An isoleucine in a loop of the target, an aldehyde-activating protein from Alphaproteobacteria, marked a hydrophobic patch beside the C-terminal helix. Patch and helix together formed the site for a nanobody binder.

Target sequence: MQDMKHGKLGGCRCGQVRFQAKPPVLLTMACHCKGCQRMTASAFSLSEMYAGANFELLSGNPVQGGMKASPVHYVCPECSSWVYTKVSSTIGDFINVRATMFDAPDQSPPFLETCTAEKLDWVEIGAPHAYEKFPPHEKFSGLIQEFMARST

Starting nanobody: QVQLQESGGGLVQPGGSLRLSCAASGFTLRDYPMSWVRQAPGEGREWVSGIEANSDFADYADSVKGRFTIARDNVKNTLYLLMDSLKSDDTAVYYCAKFTMLTVNDILTVAMSWGQGTQVTVSS

Here is the predicted structure of the unmutated complex.
């Protein structure tokens, strides 16, 4: 189990779905949208973004949850844990892993907040970058660069 | 082989100016997003400025906006950081970084490549 060199292990609440994610982490995010609030039954979702090749499902058969659209949310069919989201792009797939599904979650606060226009008023995260909706497309590469510079 | 060679650092008084250079070899600098990153002794790395591939779009950390300018010379294959109104807080080793986010053989690769850095010291 510990032979996942440089990778982090995680899984759903019941343990049926297990995964690993290998560095680098491209971004860490809190999303305040209503969909994330409903899927988490909480104030926001927390995620770590990886290139698709850095994510590996080790066991279980997660199923599509949430809306039937892109991005595709994956949940454990037994315990309903929201484990990850697949985001497809023209250059490949990205995987947003729910940060609290890791066995040892990163204690650093999220780098980026999205959909703050839908944020519950009492929530204060204070990420260095925050957007009412999503970053403009031209800003995305720079955000990844800034995050990776800080963490490598 | 990809190589990045930073230069132009030195000792300067507060309020002074410097121009840092980053000579690139092994790749065409214009084709990649490039950035400057700095690190003070005993501290983490701080992204300073970046410029997008094939574009004049540049961005800056709040701590340097209005004082620093990133530029590239495609003929010389060189990236610059023009630093004005320098403060003691700007003391650091400055690194040039190449950002790669592209698919090779259906595998998405995301990486940053670094030079060796050049020291900037701002003191009276």
């Amino acid at each position: 189990m510990q032979d996942m060199k440089h990778g982090k292990l995680g899984g759903c609440r019941c343990g049926q779905v297990r995964f690993q994610a290998k560095p680098p982490v491209l971004l860490t995010m809190a999303c305040h949208c209503k969909g994330c609030q409903r899927m988490t039954a909480s104030a926001f979702s927390l995620s770590e973004m990886y290139a698709g090749a850095n994510f590996e499902l080790l066991s279980g058969n997660p199923v599509q949850g949430g809306m039937k659209a892109s991005p595709v949310h994956y949940v454990c069919p037994e315990c309903s844990s929201w484990v990850y989201t697949k985001v497809s792009s023209t250059i490949g797939d990205f995987i947003n892993v729910r940060a609290t599904m890791f066995d040892a979650p990163d204690q650093s606060p999220p780098f980026l907040e999205t959909c703050t226009a839908e944020k519950l008023d009492w929530v204060e995260i204070g990420a260095p970058h925050a957007y009412e909706k999503f970053p403009p497309h031209e800003k995305f590469s720079g955000l990844i660069q800034e995050f990776m510079a800080r963490s490598t | 082989q990809v190589q990045l060679q930073e230069s132009g650092g030195g000792l300067v008084q507060p309020g002074g100016s410097l121009r840092l250079s980053c000579a690139a070899s092994g790749f065409t600098l214009r084709d990649y997003p490039m950035s400057w990153v700095r690190q003070a002794p005993g501290e983490g790395r701080e992204w300073v400025s970046g410029i997008e591939a094939n574009s004049d779009f540049a961005d800056y950390a709040d701590s340097v906006k209005g004082r620093f300018t990133i530029a590239r010379d495609n003929v010389k294959n060189t990236l610059y950081l023009l630093m004005d109104s320098l403060k003691s807080d700007d003391t650091a080793v400055y690194y040039c970084a190449k950002f790669t986010m592209l698919t090779v053989n259906d595998i998405l690769t995301v990486a940053m490549s670094w030079g060796q850095g050049t020291q900037v010291t701002v003191s009276s």

Residues were numbered sequentially along each chain, not by an antibody scheme. Initially, the binder's CDR3 covered target Ile91 and reached the helix, where CDR2 Asp59 formed a salt bridge with target Lys139. All structures and binding effects, however plausible, were computed rather than measured.

## Variant 1: L108I, V110I

The CDR3 mutations L108I and V110I were predicted to destabilize the complex greatly. Binder Leu108 had rested against target Ala51, Ile91 and Phe94, and Val110 against target Leu26 and Met148. The variant could not be placed reliably, suggesting that shape mattered here as well as hydrophobicity.

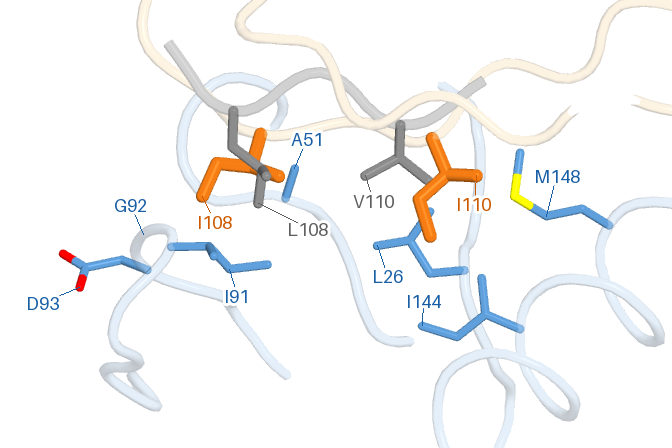
L108I and V110I on the earlier pose, old side chains gray and new orange, with target residues including Leu26, Ile91 and Met148 blue. These views use one predicted model apiece and draw its polar contacts as dashes; some don't hold up in repeat predictions, and the text doesn't count them.

## Variant 2: S35A, E52H, F99Q, M112Q

With S35A, E52H, F99Q and M112Q, the modelled interface deteriorated sharply, leaving no dependable arrangement. Binder Ser35 and Glu52 had only grazed the helix, whereas Phe99 and Met112 together covered target Ile144, Gln145 and Met148. Polar glutamines may have suited that surface poorly.

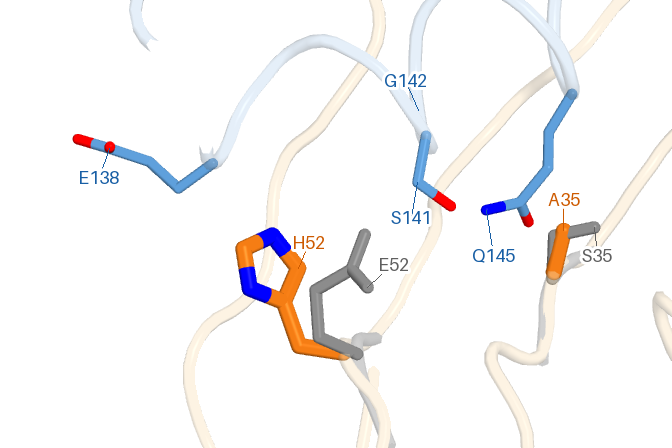
E52H and S35A on the earlier pose, with target Glu138, Ser141 and Gln145.

## Variant 3: F57E, T103P

Pairing F57E in CDR2 with T103P in CDR3 was predicted to destabilize the complex severely. No convincing placement emerged. Proline could not donate the hydrogen bond that binder Thr103 had made to the target's Ile91 backbone, and the new glutamate may have repelled target Glu138.

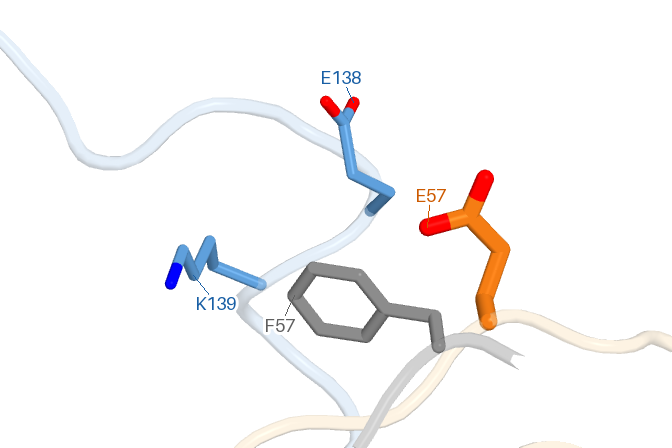
F57E with target Glu138 and Lys139.

## Variant 4: E52S, F99W

E52S and F99W caused the modelled interface to deteriorate greatly, and the binder's position became uncertain. Tryptophan was possibly too bulky where Phe99 had met target Ile144 and Gln145, although shortening binder Glu52 could also have contributed.

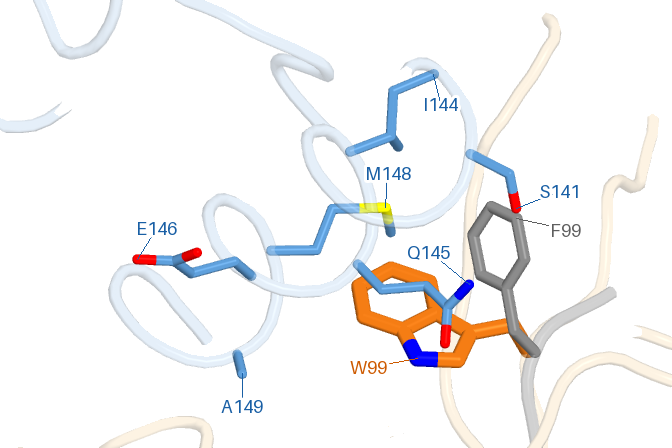
F99W on the earlier pose, with target Ser141, Ile144 and Gln145.

## Variant 5: T103K, T109V

T103K and T109V, both in CDR3, were predicted to stabilize the complex and gave the best design so far. Binder position 103 exchanged its hydrogen bond for packing against target Ile91, presumably through lysine's methylene groups, while binder Met101 gained contact with target Phe140. Position 109 made no lasting contact before or after, but an indirect contribution remained possible.

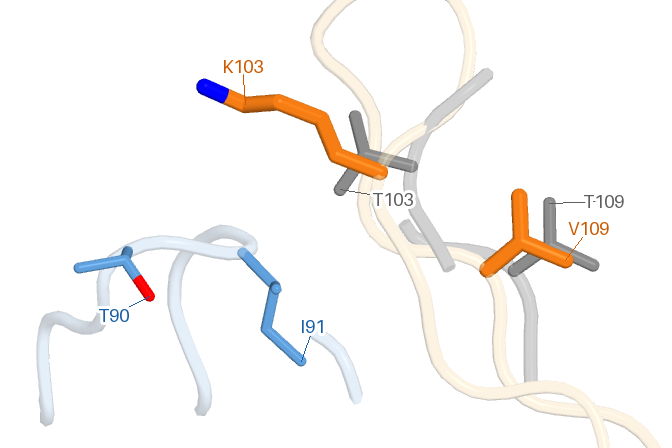
T103K and T109V with target Thr90 and Ile91.

## Variant 6: R30G, P33G, F57Y, F99L

The modelled interface deteriorated when R30G, P33G, F57Y and F99L were added. Binder Tyr57 engaged target Glu138 and Lys139, and Leu99 kept the helix contacts of phenylalanine, so the contacts did not explain the decline. The new glycines may have loosened CDR1.

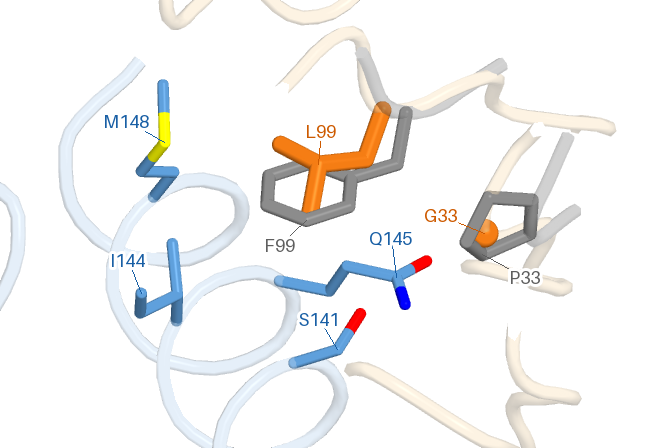
F99L and P33G with target Ser141, Ile144 and Gln145.

## Variant 7: P33G, M101F

For P33G with M101F, a large destabilization was predicted. Binder Phe101 retained target Ile91, Phe94 and Ile144 but lost Phe140, and Gly33 gave up proline's faint contact with the helix. A rigid ring may have fitted less well than methionine, or glycine may have unsettled CDR1.

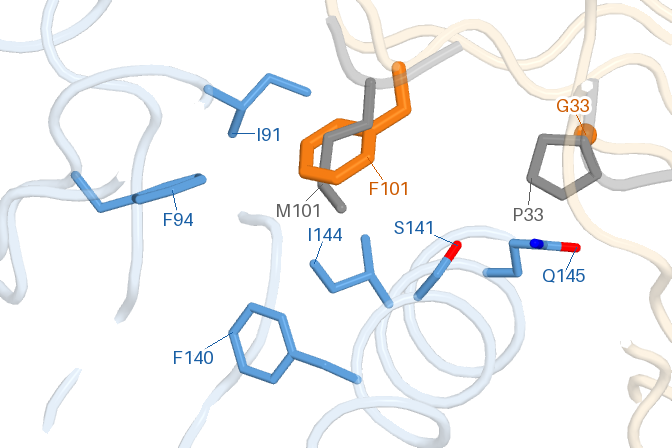
M101F and P33G with target Ile91, Phe94, Phe140 and Ile144.

## Variant 8: P33T, L108D, A111I, M112Y

Together, P33T, L108D, A111I and M112Y were predicted to destabilize the complex greatly, and no reliable geometry was obtained. Replacing Leu108 with a charge beside target Ile91 and Phe94 was a likely cause, since burying a carboxylate is costly, but its effect was not isolated.

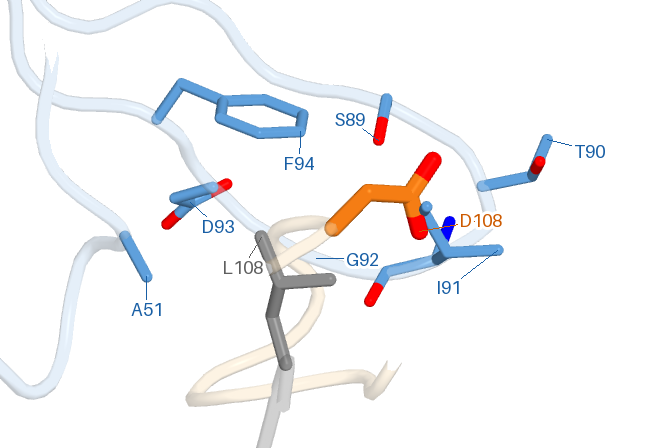
L108D on the earlier pose, with target Ala51, Ile91 and Phe94.

## Variant 9: D106G, A111E

The modelled interface improved with D106G and A111E in CDR3, and both were carried forward. Binder position 106 still lacked a persistent contact, and Glu111, like alanine, only brushed target Met148. Framework Arg45 gained contact with target Ala149 and a hydrogen bond to the Thr152 backbone, but the mutated residues offered no direct explanation.

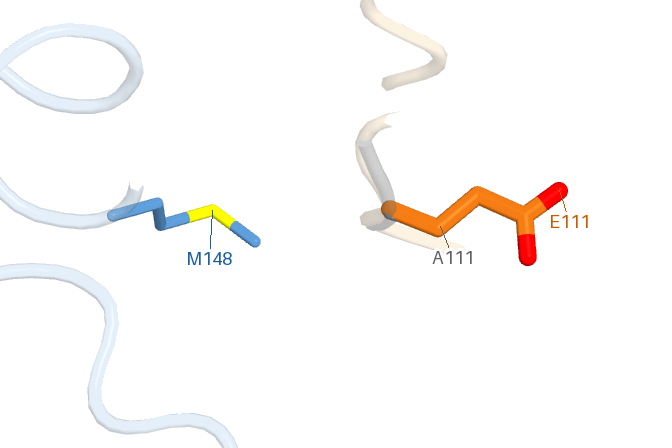
A111E with target Met148.

## Variant 10: S35D, L102R

S35D and L102R left predicted stability essentially unchanged and were not retained. Asp35 in CDR1 met target Gln145 more fully than serine had, while Arg102 in CDR3 lost a marginal contact with target Ile91. Weakened contacts from framework Arg45 may have offset any gain.

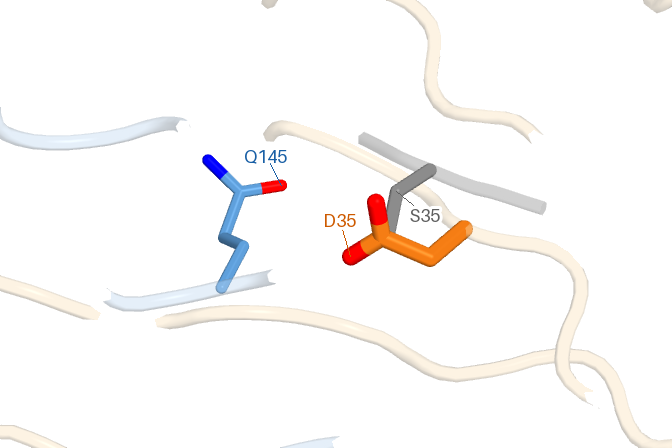
S35D with target Gln145.

## Variant 11: F57N, L102I

After F57N and L102I, the modelled interface deteriorated markedly. These positions lost their light contacts with target Glu138 and Ile91, respectively, and framework Arg45 and Trp47 also shed contacts. Such modest changes did not fully account for so large a decline.

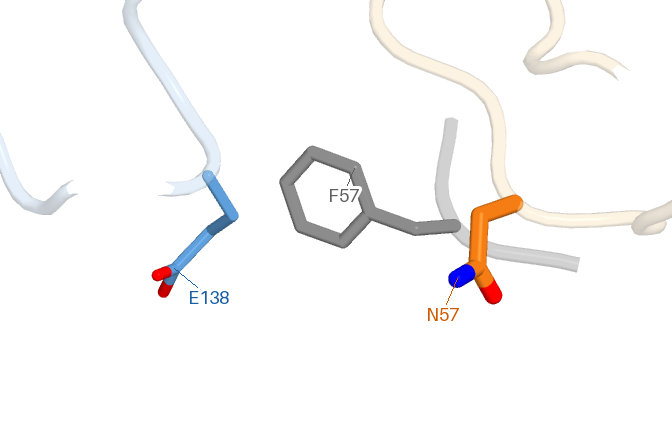
F57N with target Glu138.

## Variant 12: P33Y, L108V

P33Y and L108V were predicted to destabilize the complex strongly. Binder Tyr33 reached target Gly142 and Gln145, but Val108 lost target Ala51 and Ile91, keeping only Gly92 and Phe94. Valine was probably too short to span the patch.

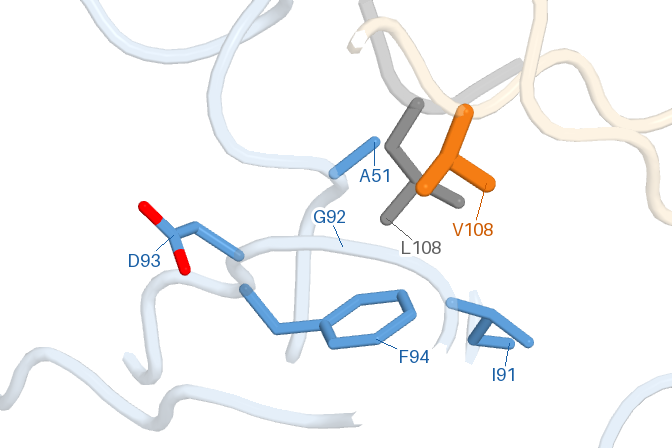
L108V with target Ala51, Ile91, Gly92 and Phe94.

## Variant 13: P33G, F99L

With only P33G and F99L, the modelled interface deteriorated. Binder Leu99 preserved the contacts with target Ser141, Ile144 and Gln145, whereas position 33 no longer brushed Ser141 and binder Val110 lost target Met148. Loss of proline's rigidity was a plausible cause.

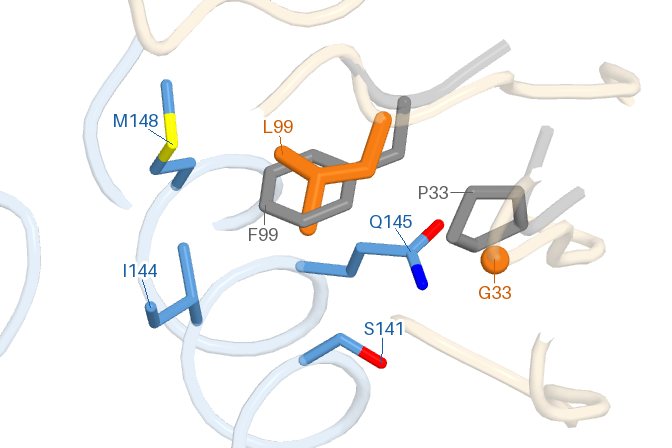
F99L and P33G with target Ser141, Gln145 and Met148.

## Variant 14: E52N, F99L, G106D, I107L

The combination of E52N, F99L, G106D and I107L was predicted to stabilize the complex and became the best design so far. Unlike glutamate, binder Asn52 hydrogen-bonded to target Ser141 and the Glu138 backbone, perhaps also easing charge repulsion. Binder Leu107 settled against target Ala53, which formed a backbone hydrogen bond with binder Leu108. Leu99 kept its helix contacts, and the restored Asp106 made no lasting ones. That leucine was tolerated here pointed to P33G as the liability in variant 13.

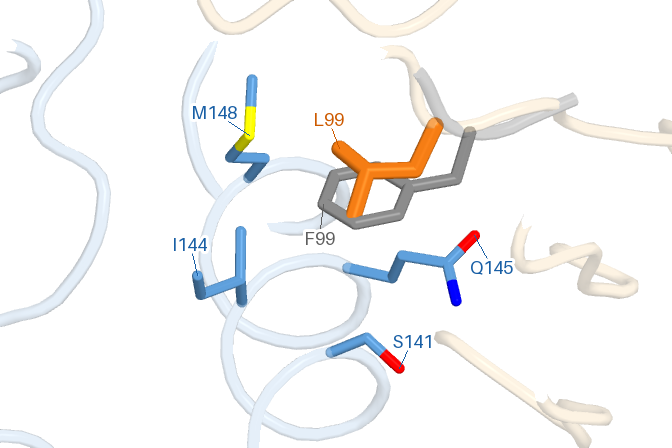
F99L with target Ser141, Ile144 and Gln145.

## Variant 15: M101L, L108I

Introducing M101L and L108I made the modelled interface deteriorate severely, with no trustworthy placement. Both original residues had contacted target Ile91. As in variant 1, isoleucine's branching next to the backbone may have fitted position 108 poorly, although neither variant tested it alone.

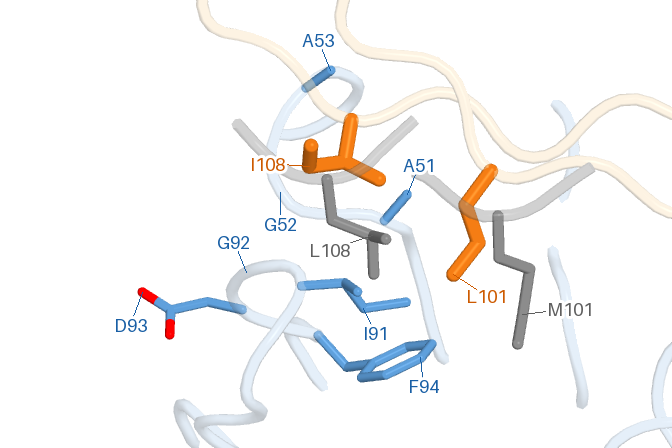
L108I and M101L on the earlier pose, with target Ala53, Ile91 and Phe94.

## Variant 16: P33G, F57D, L99F, L107K

P33G, F57D, L99F and L107K were predicted to destabilize the complex. Binder positions 33 and 99 lost target Ser141, Asp57 only skimmed target Glu138, and Lys107 retained little contact with target Ala53. The hydrogen bonds from binder Asn52 to Ser141 and from binder Leu108 to Ala53 also disappeared, suggesting a looser fit at both helix and patch.

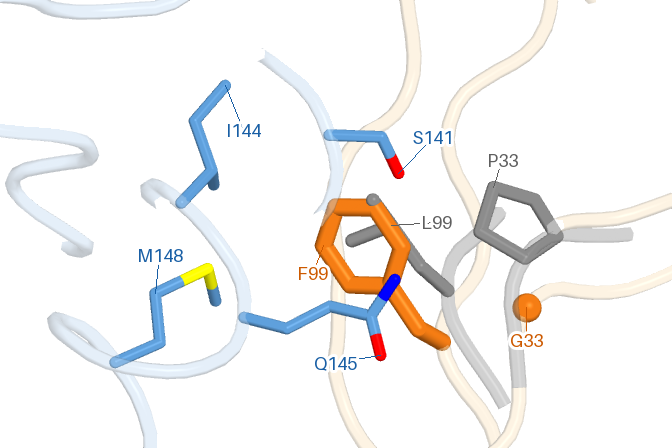
L99F and P33G with target Ser141, Ile144 and Gln145.

## What the predictions favored

Variant 14 was the best overall, with a predicted complex far more stable than the starting one. It differed from the start by E52N, F99L, T103K, I107L, T109V and A111E.

Final nanobody: QVQLQESGGGLVQPGGSLRLSCAASGFTLRDYPMSWVRQAPGEGREWVSGINANSDFADYADSVKGRFTIARDNVKNTLYLLMDSLKSDDTAVYYCAKLTMLKVNDLLVVEMSWGQGTQVTVSS

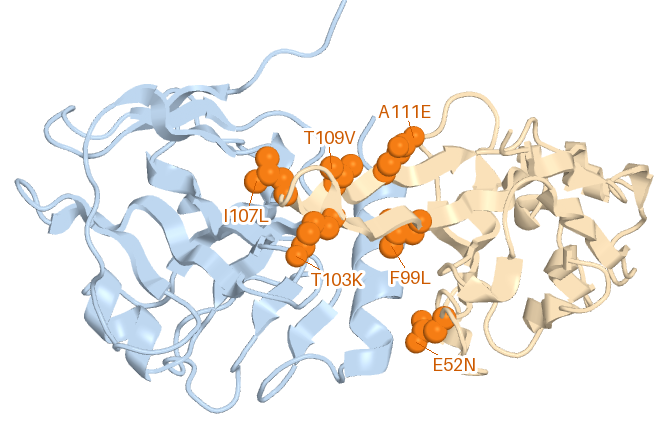
The final complex, target pale blue and binder pale orange, with side chains differing from the start as orange spheres.

At the patch around target Ile91, the predictions favored leucine at binder position 108, supported by Met101, Leu107, Val110 and the aliphatic stem of Lys103. Along the target helix, they favored hydrophobic Leu99 and Met112 in CDR3, backed by framework Val37, Trp47 and Trp114. Near target Glu138 and Lys139, the preferred binder offered a neutral hydrogen-bonding side chain at 52, an aromatic ring at 57 and an acid at 59, with Pro33 retained in CDR1.

The predictions disfavored variants with β-branched or charged residues at binder position 108, glutamine or tryptophan at 99, acids or asparagine at 57, or replacements of Pro33 or Met101. Because mutations always came in groups, these preferences for individual positions remained inferences.